Designing a minibinder against a MaoC/PaaZ C-terminal domain-containing protein

The target is a MaoC/PaaZ C-terminal domain-containing protein from Rhodococcus pyridinivorans.

Target sequence: MVTIVSSPTALLDLVGCDLGPGEWIPVPRNDIEHFAAATHHPSWSHTASEFTNEGPCDEGIAPGCFTLALLMPMWSQLLVIERARPAVHFGFNRVRFLSPVPAGSRVRLGATVAAVEEVKGNGYQVTVAGTVECNRSDKPAVVAEMVYRYYN

Starting binder: GVSVELEIDNPENEEEAEEVKKRGVDFAKKKIEEDPSKAFPIMAEFAEFVYKRFPGNDFRIRGSFH

Computed backbone of the complex, before any changes:
Amino acid sequence: MVTIVSSPTALLDLVGCDLGPGEWIPVPRNDIEHFAAATHHPSWSHTASEFTNEGPCDEGIAPGCFTLALLMPMWSQLLVIERARPAVHFGFNRVRFLSPVPAGSRVRLGATVAAVEEVKGNGYQVTVAGTVECNRSDKPAVVAEMVYRYYN
Amino acid sequence: GVSVELEIDNPENEEEAEEVKKRGVDFAKKKIEEDPSKAFPIMAEFAEFVYKRFPGNDFRIRGSFH
């Protein structure tokens, strides 16, 4: 079930609300491989290898950054703000990787709106406590506190 | 414009954390400037990198992109 609000101002009404869980989405091996090609561009790996997630890759497990990157589409399953400018601010307050996500699994996002605060420029910052479930585990795959800003 | 910020809580070695912060922020900003459509995936990669590099530390990461 998706929550639909007319504008960023309506986010104030969502504080303390649980959103989701969303629909299960697949994590096929091809998507993991396409993600790596799109983001682990050779120049990224070459120029910042000491700061990348380079290292032995478990071919059967989605990297944590892939799962984090899915937060955008999964968050879009939970909340639609009809009259918002495109989101141009994003952040994390904390992230925890708690269990592996095997290729071929399904994941879904459940979230709680932890806080909403008005920011300059007729905008609102929402803090979201998110939990990514994997259908192959009783433990969460990822727990992250996400931060988004939306402007009228 | 592109801005990227990182704060790491209570690092064991502040000099090392500051060095990693400066280089990581500069790299992430550069990659996003090269292809803004990849901003969210790049920030996800940066977040996992910070998590693995500073295990046990809370951190805050922020980006503004377009």

All structures and effects described here come from computation, and none has been measured in an experiment.

1. What happens with serine in place of the binder's Phe40? Computed binding goes down sharply. In the starting design, our first template, this ring sits on the second helix and rests against the target's Ala69, Leu71, Met72 and Phe90. The mutant cannot be placed on the target with confidence. A small, polar serine probably leaves that hydrophobic patch unfilled.

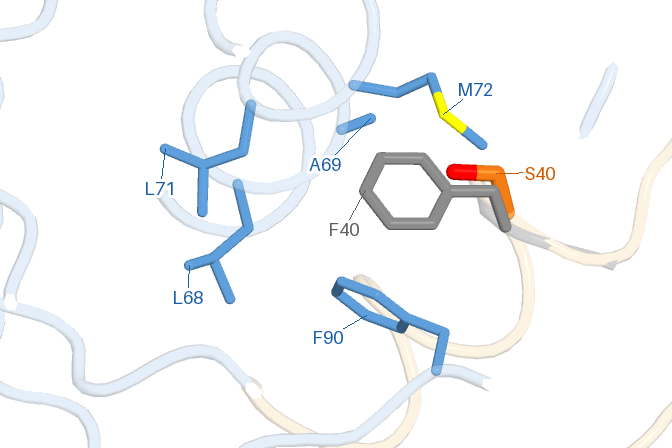
Serine in place of Phe40, overlaid on the template's pose near target Leu68, Ala69, Leu71, Met72 and Phe90, with the old side chain gray, the new one orange and the target's residues blue. Each close-up shows one of several predicted models, with close polar atoms joined by dashes; the description keeps to bonds found in a majority of the models.

2. How does arginine fare in place of Met43, on the same binder helix? It is predicted to be very harmful. Methionine only grazes the target's Phe92, yet with arginine no reliable binding arrangement emerges. The likely difficulty is a long, charged side chain beside an aromatic surface, where it would shed water without finding an opposite charge.

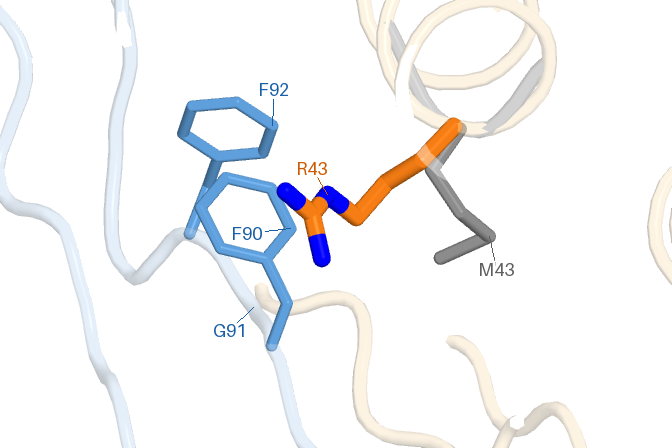
Arginine in place of Met43, overlaid on the template's pose near target Phe90, Gly91 and Phe92.

3. What about methionine in place of the binder's Phe49? The change is predicted to be neutral. From the second helix, phenylalanine lies against target Glu50, Phe51 and Thr52, whereas methionine keeps Phe51 and reaches Trp44. Binder Arg53 also meets Phe51, while binder Glu45 loses its hydrogen bond to target Thr39 and binder Tyr51 leaves target Val95. These gains and losses seem to cancel, and the template is unchanged.

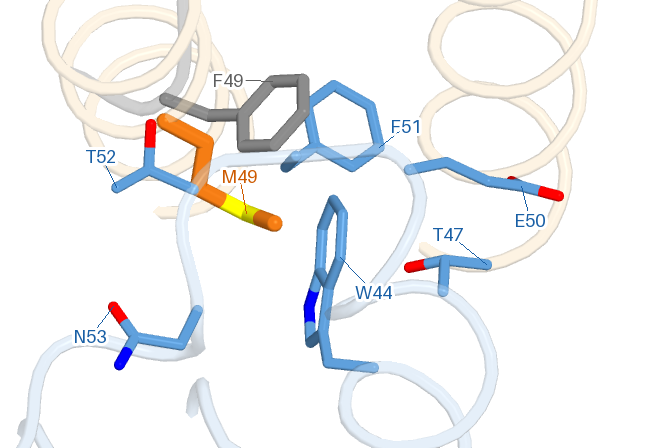
Methionine in place of Phe49, with target Trp44, Thr47, Glu50, Phe51, Thr52 and Asn53.

4. What does glutamine do in place of Asp58, in a binder loop? Predicted affinity is much lower. Aspartate forms a salt bridge with the target's Arg96, and the mutant has no dependable modelled position. Glutamine can make hydrogen bonds but has no charge, so the missing ion pair is a plausible cause.

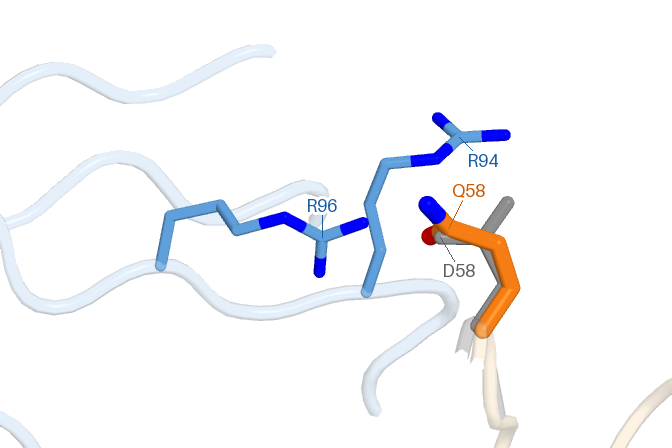
Glutamine in place of Asp58, overlaid on the template's pose near target Arg94 and Arg96.

5. Suppose the binder has tyrosine in place of Pro41: what follows? Computed binding stays about level. Proline, early in the second helix, touches target Phe35. Tyrosine keeps that contact and adds Ala69, and binder Asp58 gains a salt bridge to target Arg94. There appears to be room for a ring here, but the extra contacts bring no clear advantage and the change is not kept.

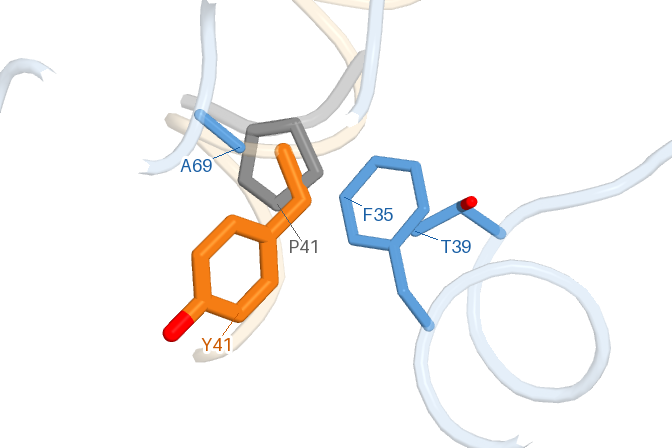
Tyrosine in place of Pro41, with target Phe35, Thr39 and Ala69.

6. What is the effect of glutamine in place of Glu48, on the binder's second helix? It is predicted to be strongly deleterious. Glutamate hydrogen-bonds to the backbone of target Gly64 and Cys65 and nestles against both residues and Phe97. With glutamine, the binder's placement becomes uncertain. The two side chains have nearly the same shape, which suggests that the carboxylate matters: it is charged, and both its oxygens can accept hydrogen bonds from backbone NH groups.

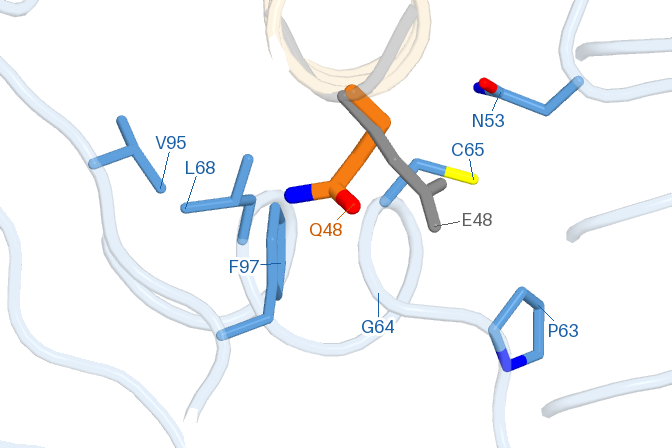
Glutamine in place of Glu48, overlaid on the template's pose near target Asn53, Pro63, Gly64, Cys65, Leu68, Val95 and Phe97.

7. And phenylalanine in place of the neighbouring Ala47? Computed binding falls steeply. The binder's alanine sets its methyl group against target Phe92, while the mutant yields no convincing complex. The helix presumably lies too close to the target here to admit a whole ring.

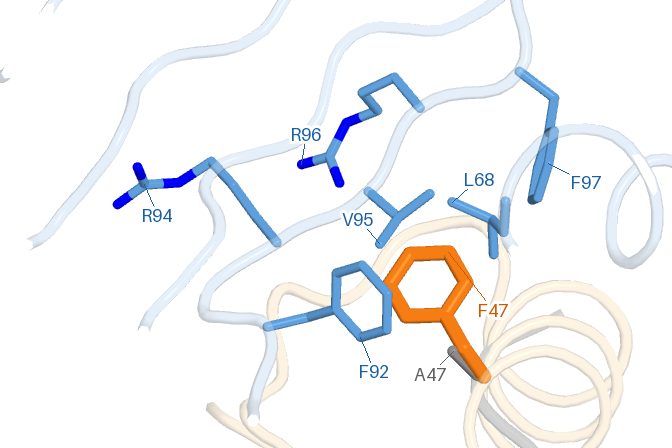
Phenylalanine in place of Ala47, overlaid on the template's pose near target Leu68, Phe92, Arg94, Val95, Arg96 and Phe97.

8. What comes of glutamate in place of Asp9, in a binder loop? The change is predicted to be beneficial. Neither residue has a lasting contact with the target. Elsewhere, binder Ala39 comes to rest on target Phe90, and binder Lys38 no longer leans on target Ala38. These shifts do not readily explain the gain, which may be indirect. This mutant becomes the template.

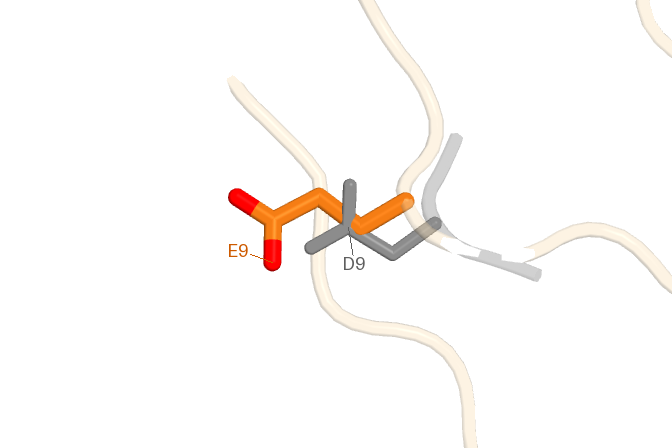
Glutamate in place of Asp9, with no target residue near enough to draw.

9. How does the binder respond to aspartate in place of the loop residue Asn57? Predicted affinity is far lower. Asparagine has no persistent target contact, yet the mutant finds no trustworthy fit, so the contacts offer no explanation. One possibility is that the new charge disturbs the loop that presents Asp58.

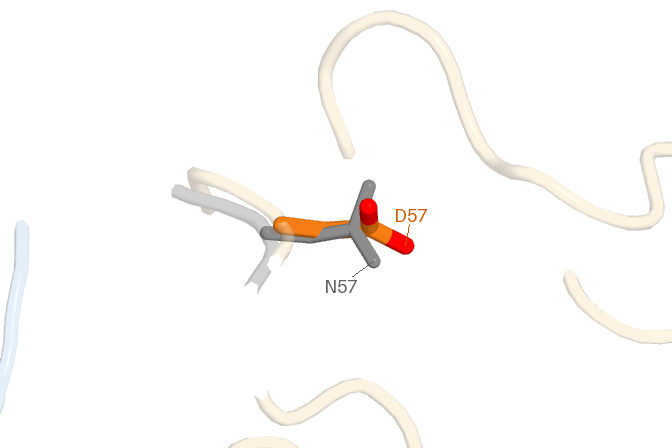
Aspartate in place of Asn57, overlaid on the template's pose, with no target residue near enough to draw.

10. Back on the binder's second helix, what does tyrosine do in place of Phe49? It is predicted to be harmless, though no better. In the current template phenylalanine touches target Glu50 and Phe51, and tyrosine retains only Phe51. All three residues tried here reach that ring, so a sizeable side chain with a nonpolar surface may be enough. Phe49 stays.

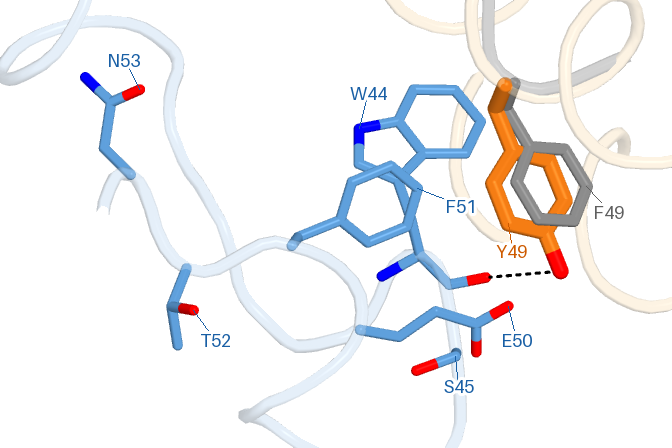
Tyrosine in place of Phe49, with target Trp44, Ser45, Glu50, Phe51, Thr52 and Asn53.

11. What results from glutamate in place of Lys31, on the binder's first helix? Computed binding hardly moves. Lysine hydrogen-bonds to the backbone of target Thr39 and lies along Trp44, whereas glutamate makes no stable contact. Binder Lys38 gains a hydrogen bond to the backbone of target Ala38, which may compensate. The lysine's contacts look dispensable, but the change is not carried forward.

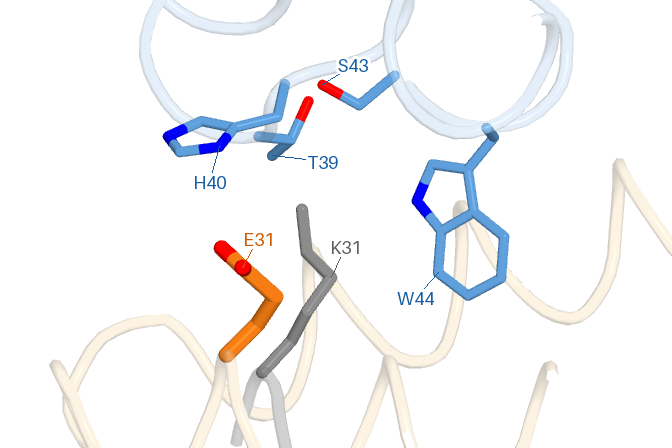
Glutamate in place of Lys31, with target Thr39, His40, Ser43 and Trp44.

12. What if the binder carries tyrosine in place of Phe40? This is predicted to be highly deleterious. The template's ring is surrounded by target Ala69, Leu71, Met72, Phe90 and Phe92, and the mutant has no well-defined place on the target. The added hydroxyl probably crowds this pocket or is buried without a partner. Together with the serine result, this points to a need for both a close fit and a nonpolar side chain.

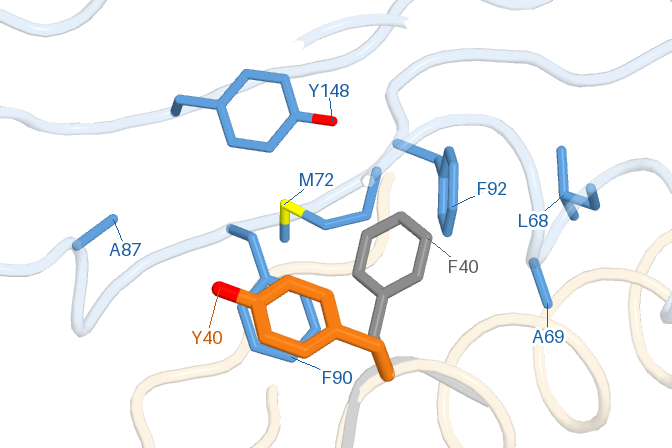
Tyrosine in place of Phe40, overlaid on the template's pose near target Leu68, Ala69, Met72, Ala87, Phe90, Phe92 and Tyr148.

13. What does alanine do in place of Gly63, in the binder's second strand? Computed binding goes up. Glycine pairs with target Phe90 through a backbone hydrogen bond, and alanine keeps that bond while also pressing against Phe90. Binder Phe40 gains contact with target Tyr148, although binder Phe65 lets go of Phe90. The methyl group likely fills a small gap, and may also stiffen the strand. This mutant, which retains Glu9, is now the template.

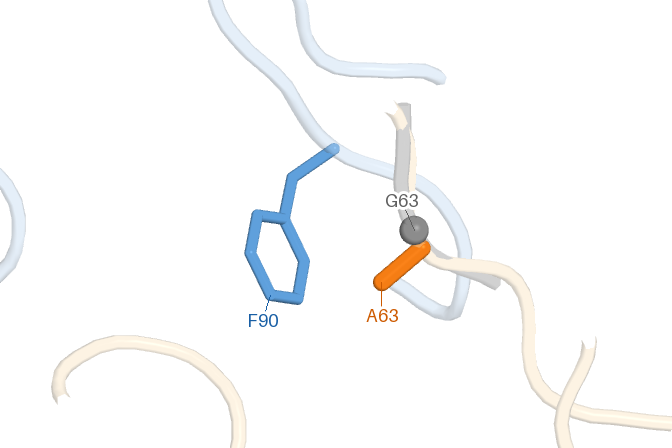
Alanine in place of Gly63, with target Phe90.

14. How about lysine in place of Glu14, on the binder's first helix? Predicted affinity is essentially unchanged. Neither side chain makes regular contact with the target, which may be why the reversed charge is tolerated. The template keeps its glutamate.

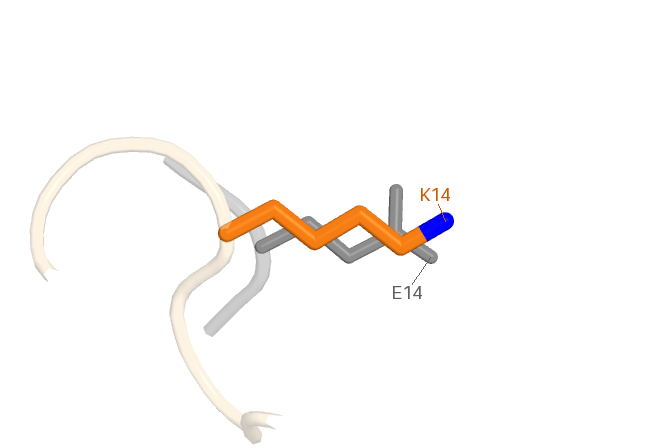
Lysine in place of Glu14, with no target residue near enough to draw.

15. What happens with phenylalanine in place of the binder's Tyr51? The change is predicted to be severely harmful. From the second helix, tyrosine lies across target Val95, Arg96 and Phe97. Phenylalanine instead meets target Arg83, and binder Ala47 loses target Phe92, suggesting that the binder has shifted. The hydroxyl seems to help hold it in position, although the contacts reveal no hydrogen bond to explain how.

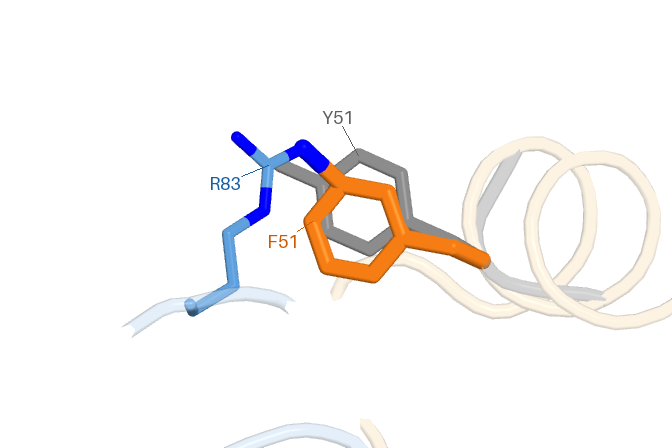
Phenylalanine in place of Tyr51 beside target Arg83, with the template overlaid on the mutant's pose.

16. What is the effect of tryptophan in place of Ala28, on the binder's first helix? It is predicted to be neutral. Alanine just brushes target Trp44, and tryptophan just brushes target Phe51. Binder Glu45 gains a backbone hydrogen bond to target Asn53 and binder Phe49 gains target Glu50, while binder Phe46 loses target Trp44. The large ring apparently finds little to bury itself against, and it is not adopted.

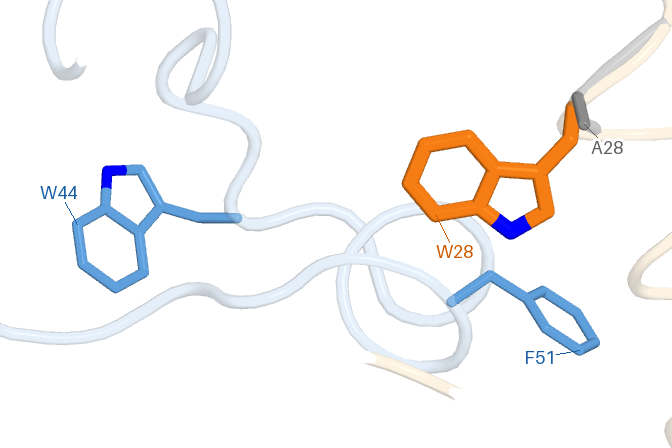
Tryptophan in place of Ala28, with target Trp44 and Phe51.

The best design overall carries glutamate in place of Asp9 and alanine in place of Gly63. Its predicted affinity is much higher than that of the starting binder, and its interface is modelled with confidence.

Final binder: GVSVELEIENPENEEEAEEVKKRGVDFAKKKIEEDPSKAFPIMAEFAEFVYKRFPGNDFRIRASFH

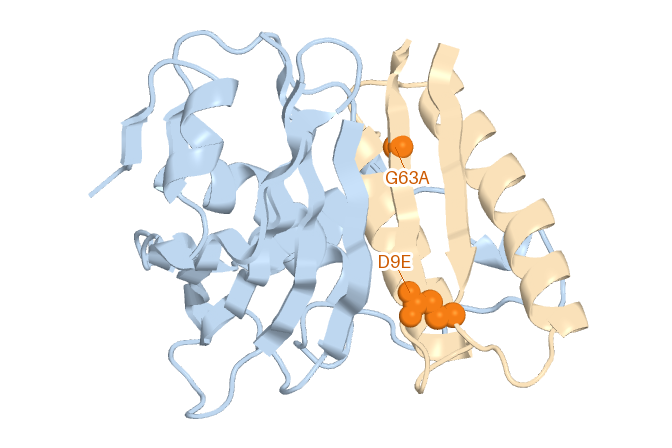
The whole final complex, with the target pale blue, the binder pale orange and the side chains that differ from the start as orange spheres.

What does this target want from a binder? The predictions favor a helix covering its hydrophobic surface, alongside a strand that pairs with the backbone of target Val88, Phe90, Phe92 and Asn93. On the helix they favor phenylalanine at 40 for the pocket around target Met72 and Phe90, uncharged methionine at 43 and a small residue at 47. They also favor glutamate at 48 for the backbone of target Gly64 and Cys65, and tyrosine at 51. Beyond the helix, they prefer aspartate at 58, facing target Arg94 and Arg96, and alanine at 63, against target Phe90. Glutamate at 9 and asparagine at 57 are preferred for less clear reasons.

Binder positions 14, 28, 31, 41 and 49 tolerate the changes tried. The predictions argue against a hydroxyl at 40, arginine at 43, a bulky ring at 47, aspartate at 57, trading the acids at 48 or 58 for amides, and removing the hydroxyl at 51.